Q: The target is shikimate kinase from Bacilli: MGAGKTTVGEILSELTALPQIDIDSEIIAEQGCPVSDIFEQKGEQGFRDLEHQKLKEVLQKKAIISTGGGIVLRPENREVLKSFSPVIYLKTDPAIFLERLEGDTTRPLVQEKTPAEIRAIFEPRIQLYEETADFIIETDELNQAEVAAAILKVLAEQ

The starting minibinder is: QIIIIDEFSNSLRDIADNMIIIVEATLEEHGYELETEIAAYFPNKYGVRVRHDGKAYIIKDGDDFDFLLEQLQ

Here is the predicted structure of the unmutated complex.
């Protein structure tokens, strides 16, 4: 599992005493198989349909809800997310993220691009996150505990 | 409730989501707009499926992409 959302979610769960719910984990539990099997059997569209249905289901629960980054790609998901608050976008500079992913196969594809060119490639998706979220936490200089603290600080200032 | 969206997690699926963006942008730079999707090819292994002219190509790395570009010429 990726370190960002899950580890921050664990820290927030401990600090708030709210249960943690991960959308992918809920889909796995319901389907009885890994996400890769779902992609093989139903394709990406089939997974995105399950993701949409699960999102609607879990937003009625009082919890720390973690989602994958692809959730904003579907307009219906963006509308659902906008109707609930707070939605926190954990923003990472794509050039910094790709640089620190050792062994990542995508890095050779972007090796000759400047940071600005990489950011431009990701800008359309970044705009979807920013228009959907209530709060943005810039994470590039923060460890996981600092990210959790920043989230709680922003929420307390409401 | 608190909803957290993390665009650049280390999960293998999120990495594939990022790979699709890169592949699409690079194809566009070469003048192509092709059908792409995330594809699983082994347990917990993901890549980008690109369809062209009735054939499917699975892009897992730069070598796969170079091969695709050769076929498009």
């Amino acid at each position: 599992m990726g370190a960002g959302k899950t580890t921050v979610g664990e820290i927030l769960s401990e600090l708030t005493a709210l249960p943690q719910i991960d959308i992918d984990s809920e889909i796995i539990a319901e389907q009885g198989c890994p996400v890769s099997d779902i992609f093989e059997q139903k394709g990406e569209q089939g997974f995105r349909d399950l993701e949409h249905q699960k999102l609607k289901e879990v937003l009625q629960k009082k919890a720390i809800i973690s989602t994958g980054g692809g959730i904003v790609l579907r307009p219906e998901n963006r509308e659902v997310l906008k109707s609930f608050s707070p939605v926190i976008y954990l923003k990472t500079d794509p050039a910094i993220f790709l640089e620190r992913l050792e062994g990542d196969t995508t890095r050779p594809l972007v090796q000759e691009k400047t940071p600005a060119e990489i950011r431009a490639i990701f800008e359309p998706r970044i705009q979807l996150y920013e228009e959907t979220a209530d709060f943005i936490i810039e994470t590039d200089e923060l460890n996981q505990a600092e990210v959790a603290a920043a989230i709680l600080k922003v929420l307390a200032e409401q | 409730q608190i909803i957290i969206i993390d665009e650049f997690s280390n999960s293998l699926r999120d990495i594939a989501d990022n790979m699709i963006i890169i592949v699409e942008a690079t194809l566009e730079e070469h003048g192509y707009e092709l059908e792409t999707e995330i594809a699983a090819y082994f347990p917990n292994k993901y890549g980008v499926r690109v369809r062209h002219d009735g054939k499917a190509y699975i892009i897992k790395d730069g070598d796969d992409f170079d091969f695709l570009l050769e076929q498009l010429q």

A: All structures and outcomes here are computed predictions, with no binding measurements behind them.

Q: What does the first step, A25I/N44L, do to the binder?

A: It is disfavored by the calculation, so the start remains the working design. Binder Ala25 originally touches target Ile121, and binder Asn44 makes a backbone hydrogen bond to target Ser36. The variant cannot be placed reliably, leaving the cause unclear.

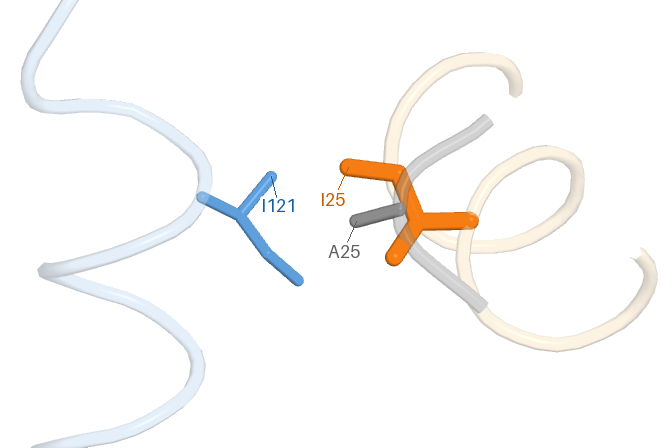
A25I beside target Ile121, with the old side chain gray, the new one orange and the target blue. Only one of the repeated predictions is pictured each time, with dashes for its possible hydrogen bonds; the text counts only contacts that most of the models share.

Q: And F8M/S11Q/A25I?

A: The prediction is essentially unchanged, so none is kept. Binder Met8 meets the same target residues as phenylalanine: Thr92, Pro94, Phe97 and Phe122. Binder position 25 still touches target Ile121, and position 11 has no consistent partner.

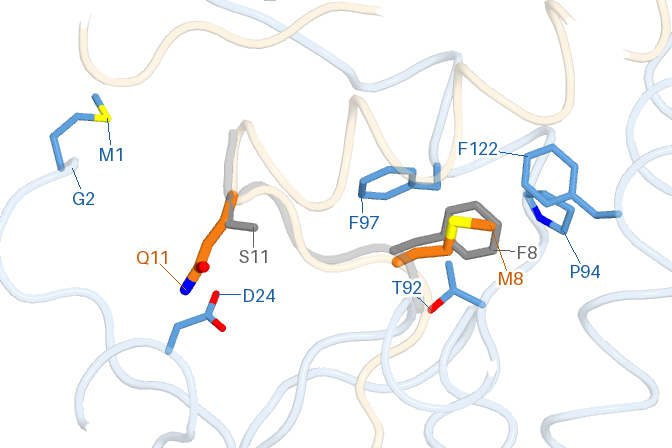
F8M/S11Q with target Thr92, Pro94, Phe97 and Phe122.

Q: What about E7P?

A: It comes out far ahead in the prediction and enters the working design. This binder loop residue loses a hydrogen bond to target Tyr89 but still rests against that ring and target Tyr129. Neighboring binder Asp6 gains a backbone hydrogen bond with target Thr67, so proline's rigidity may help align the end of the first strand.

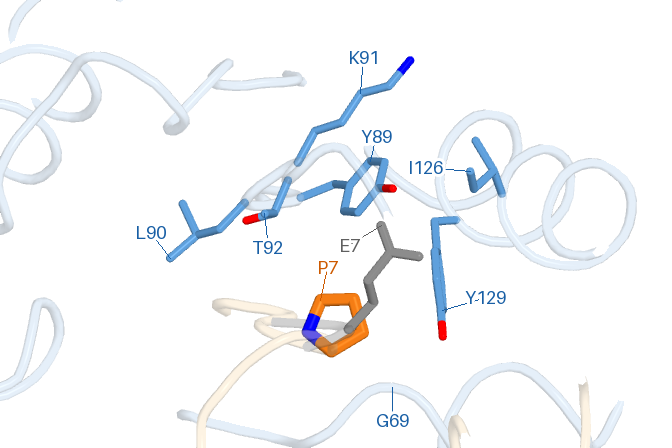
E7P near target Gly69, Tyr89 and Tyr129.

Q: How does D6Y fare?

A: It is predicted to bind about as well and is not kept. Tyrosine preserves the contacts with target Thr67 and Leu90 and adds target Gly4 and Lys5, without evident benefit.

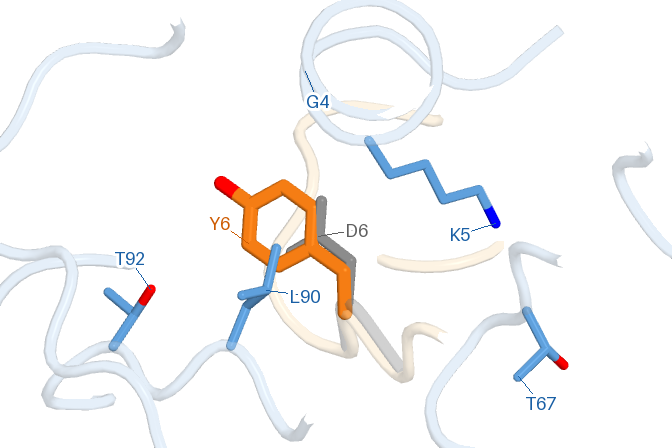
D6Y among target Gly4, Lys5, Thr67 and Leu90.

Q: And R13K/I20K, in the first helix?

A: The pair is expected to enhance affinity and is carried forward. Binder Lys13 keeps the salt bridge to target Asp24 but loses the one to Glu51. Binder position 20, previously without a stable partner, now pairs with target Glu44. That charge match plausibly helps, though neither change is tested alone.

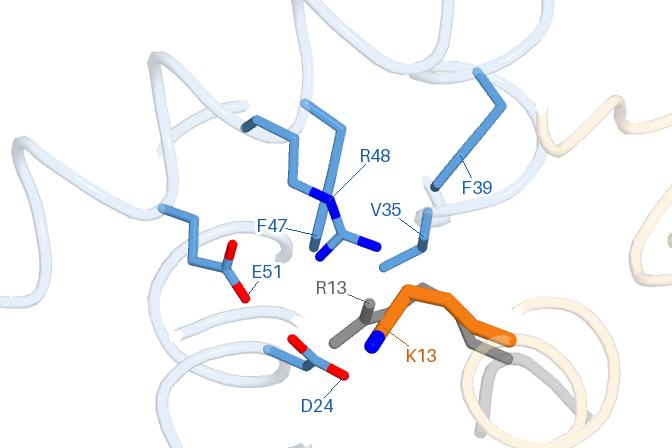
R13K with target Asp24, Phe39, Arg48 and Glu51.

Q: What does I4F/I5N/P7Y do?

A: It is predicted to bind far worse and is dropped. Binder Phe4 reaches more target residues, but Asn5 loses the backbone pairing with target Ile88 and Leu90. Binder Tyr7 keeps the contacts with target Tyr89 and Tyr129, while binder Asp6 loses its bond to target Thr67. Disrupted strand pairing is a likely cause.

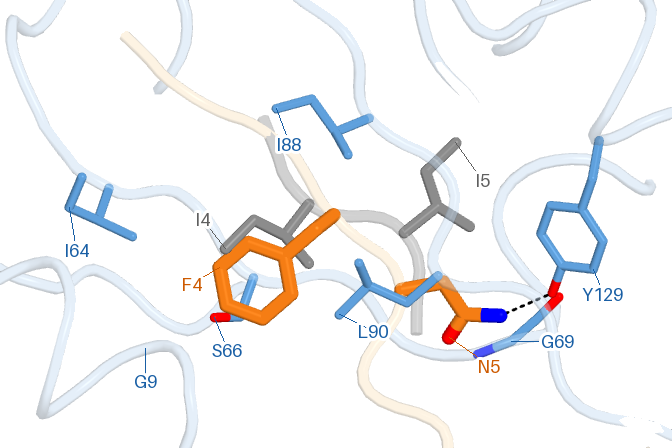
I4F/I5N near target Ile64, Ile88, Leu90 and Tyr129.

Q: And D6N/I15T/Y46R?

A: The calculation strongly disfavors it, so it is discarded. In the working design, binder Asp6 pairs with target Thr67, Ile15 touches target Leu101, and Tyr46 lies against target Ser36 and Phe39. The variant has no dependable modelled position, so its contacts cannot explain the drop.

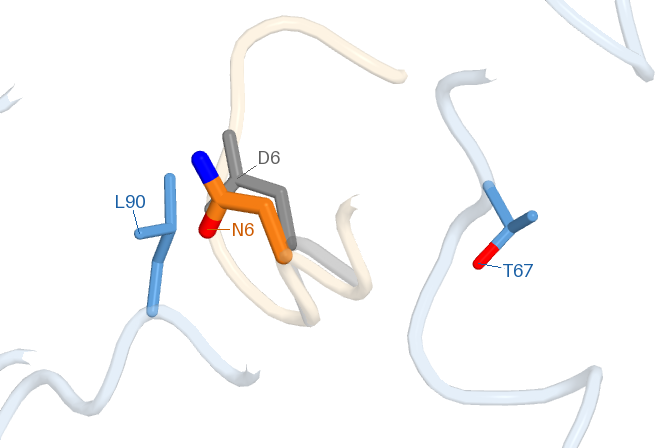
D6N beside target Thr67 and Leu90.

Q: What about K13Y/Y46L?

A: It comes out level in the prediction and is set aside. Binder Tyr13 trades the salt bridge with target Asp24 for a hydrogen bond to target Arg48. Binder Leu46 still covers target Ser36 and Phe39, without tyrosine's hydrogen bond.

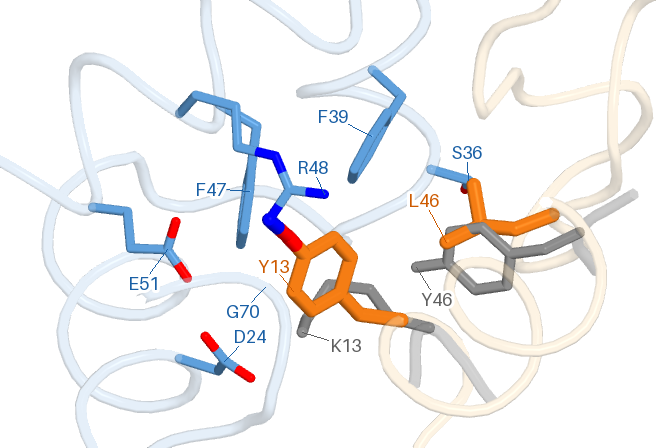
K13Y/Y46L with target Asp24, Ser36, Phe39 and Arg48.

Q: How does S9I/K20H/I21T compare?

A: It falls far behind in the prediction and is dropped. Binder His20 loses the salt bridge to target Glu44, while Thr21 gives up target Ile121 and gains a hydrogen bond to target Arg125. Position 9 only grazes target Phe97 either way. Losing both charge pairing and hydrophobic contact may explain the result.

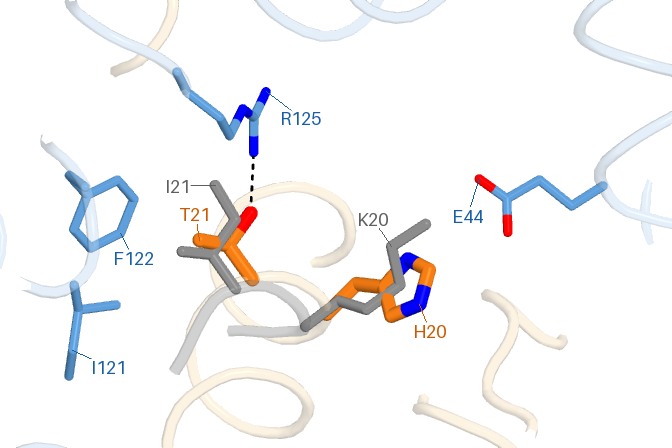
K20H/I21T near target Glu44, Ile121, Phe122 and Arg125.

Q: And I2V/D14Y?

A: This is expected to reduce affinity sharply, and neither is kept. Binder Val2 preserves the backbone pairing with target Ala63 and Ile65. Binder Tyr14 presses against target Thr67 and Gly68, where aspartate only brushed the surface. Crowding is possible, but the contacts show no clear cause.

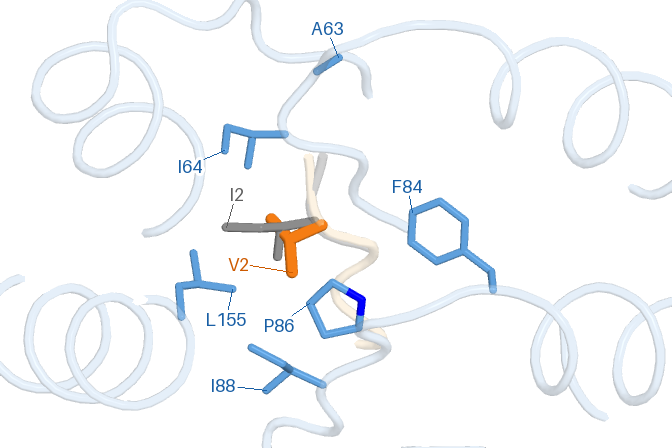
I2V among target Ala63, Ile64, Pro86 and Leu155.

Q: What does D17R do?

A: It is predicted to bind worse, so binder Asp17 stays. Arginine loses the salt bridge to target Arg125 and sits near target Arg48. A new hydrogen bond to target Tyr129 apparently cannot offset the charge mismatch.

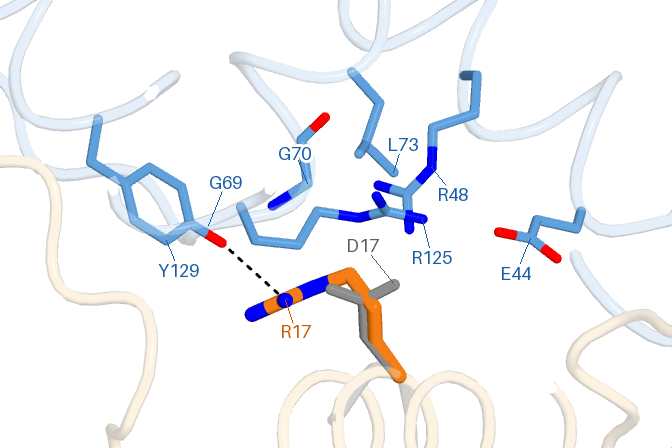
D17R with target Arg48, Arg125 and Tyr129.

Q: And F42G/Y46L/F65L?

A: The calculation favors it, and all three join the working design. Binder position 42 still skims target Ser36, Leu46 touches target Ser36 and Phe39 without the former hydrogen bond, and Leu65 retains target Leu109. Elsewhere, binder Asp14 gains a salt bridge to target Lys5, while binder Asp66 loses one to target Arg107. These contacts do not clearly explain the gain.

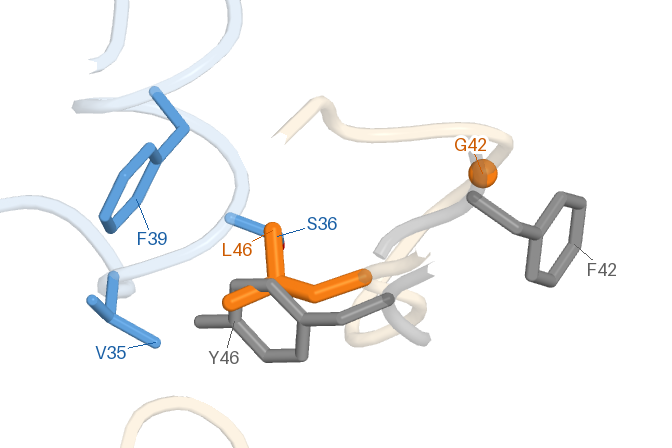
F42G/Y46L beside target Val35, Ser36 and Phe39.

Q: What about D6N/D61N?

A: Predicted binding is about the same, so the working design stands. Binder Asn6 keeps the backbone bond with target Thr67 but loses target Lys5, and binder loop position 61 shifts from target Arg107 to Thr105.

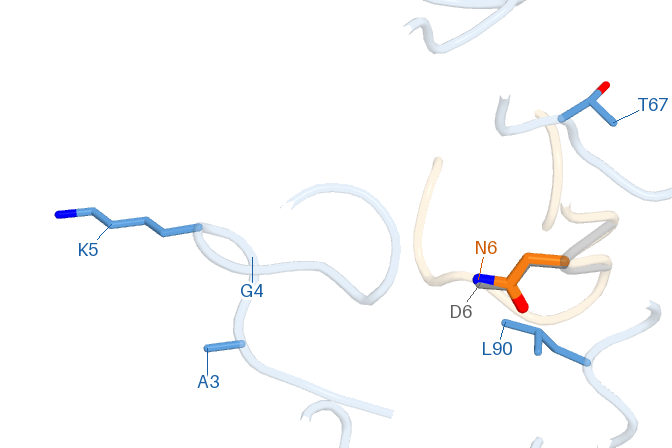
D6N near target Lys5, Thr67 and Leu90.

Q: How does Q1M/I4S fare?

A: It is neutral in the calculation and is not adopted. Binder Met1 lies against target Leu59 and Ile65, replacing glutamine's hydrogen bond to that leucine's backbone. Binder Ser4 keeps the pairing with target Ile65 and Thr67, suggesting that the backbone matters most here.

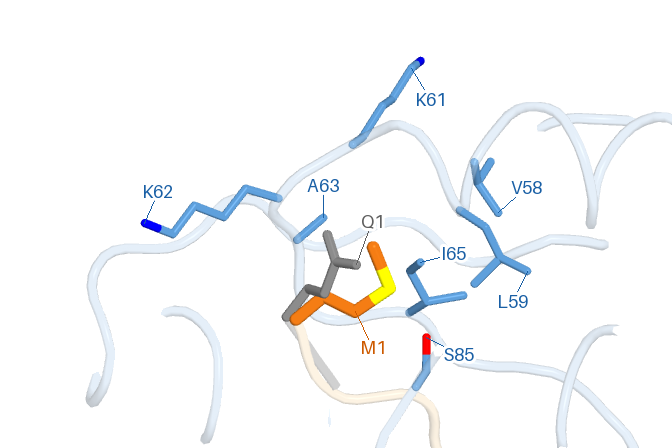
Q1M with target Leu59, Lys62, Ala63 and Ile65.

Q: And D6N/K13R/N44G?

A: Expected affinity hardly moves, and none is kept. Binder Arg13 regains the salt bridge to target Glu51, while Asn6 again loses target Lys5. Binder Gly44 retains the backbone bond to target Ser36, which needs no side chain.

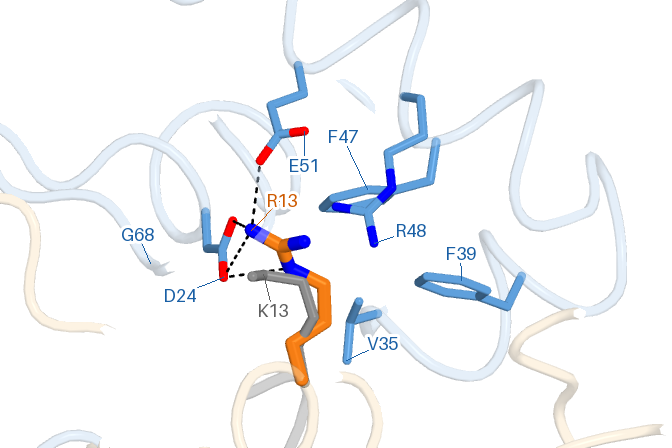
K13R among target Asp24, Phe47, Arg48 and Glu51.

Q: What does I5Y/L46V do?

A: It comes out behind in the prediction and is dropped. Binder Tyr5 keeps its strand pairing and adds hydrogen bonds to target Tyr129 and Thr132, while the shorter Val46 loses target Phe39. Either tyrosine's bulk or that lost contact could be responsible.

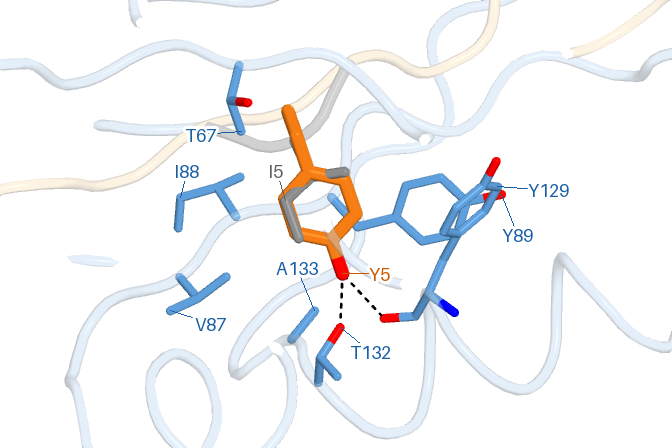
I5Y near target Val87, Tyr89, Tyr129 and Thr132.

Q: And Q1M/F8M/D61F?

A: The prediction is about even, so the working design stays. Binder Met1 again meets target Leu59 and Ile65, and Met8 preserves phenylalanine's contacts. Binder Phe61 exchanges target Arg107 for Leu101, Thr106 and Leu109, a more hydrophobic patch.

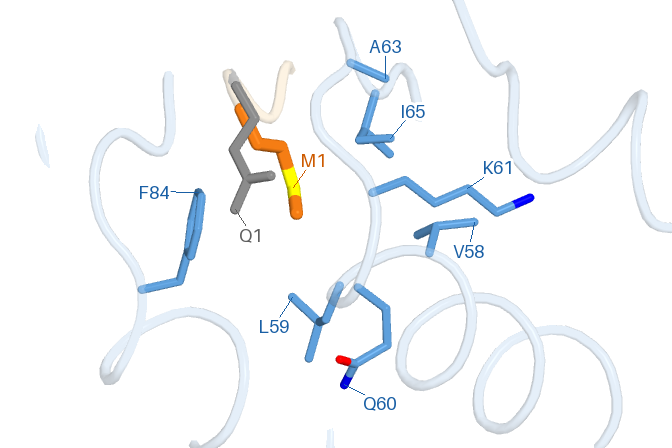
Q1M beside target Leu59, Ala63, Ile65 and Phe84.

Q: What about I2V/M19L/L46F?

A: It is predicted to bind similarly and is not kept. Binder Val2 stays paired, Leu19 adds target Leu101, and Phe46 adds target Val35. Tolerance of I2V here hints that D14Y drove the earlier drop.

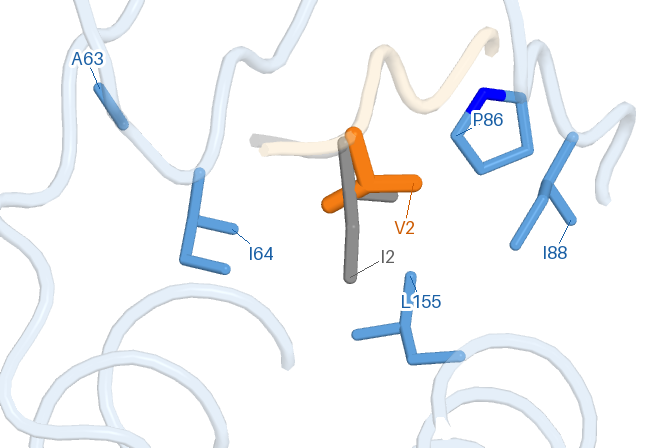
I2V with target Ile64, Pro86, Ile88 and Leu155.

Q: Which design is best overall?

A: The one carrying E7P/R13K/I20K/F42G/Y46L/F65L, which has a confidently modelled interface and is predicted to bind far better than the start: QIIIIDPFSNSLKDIADNMKIIVEATLEEHGYELETEIAAYGPNKLGVRVRHDGKAYIIKDGDDLDFLLEQLQ

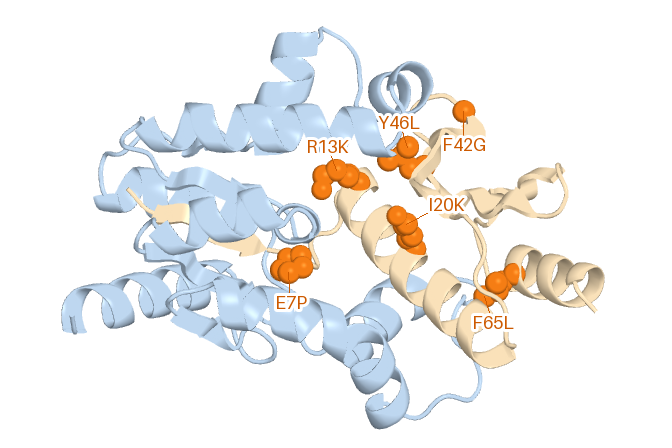
The final complex, with the target pale blue, the binder pale orange and side chains that differ from the start as orange spheres.

Q: What does this target want from a binder?

A: The predictions favor a largely hydrophobic strand at binder positions 2 to 6, paired with target Ala63 to Thr67 on one side and Pro86 to Leu90 on the other. Proline at position 7 is the only change that improves the prediction on its own, and phenylalanine or methionine suits position 8.

In the binder's first helix, they favor lysine or arginine at 13 near target Asp24, though tyrosine is tolerated, and aspartate at 17 between target Arg48 and Arg125. Combined changes also support lysine at 20 facing target Glu44, isoleucine at 5 and 21, and a nonpolar side chain at 46 long enough to reach target Phe39.

They argue against arginine at binder position 17 and, less certainly, against a bulky residue at 14 or changes that unpair the strand. Extra contacts alone do not reliably improve predicted binding.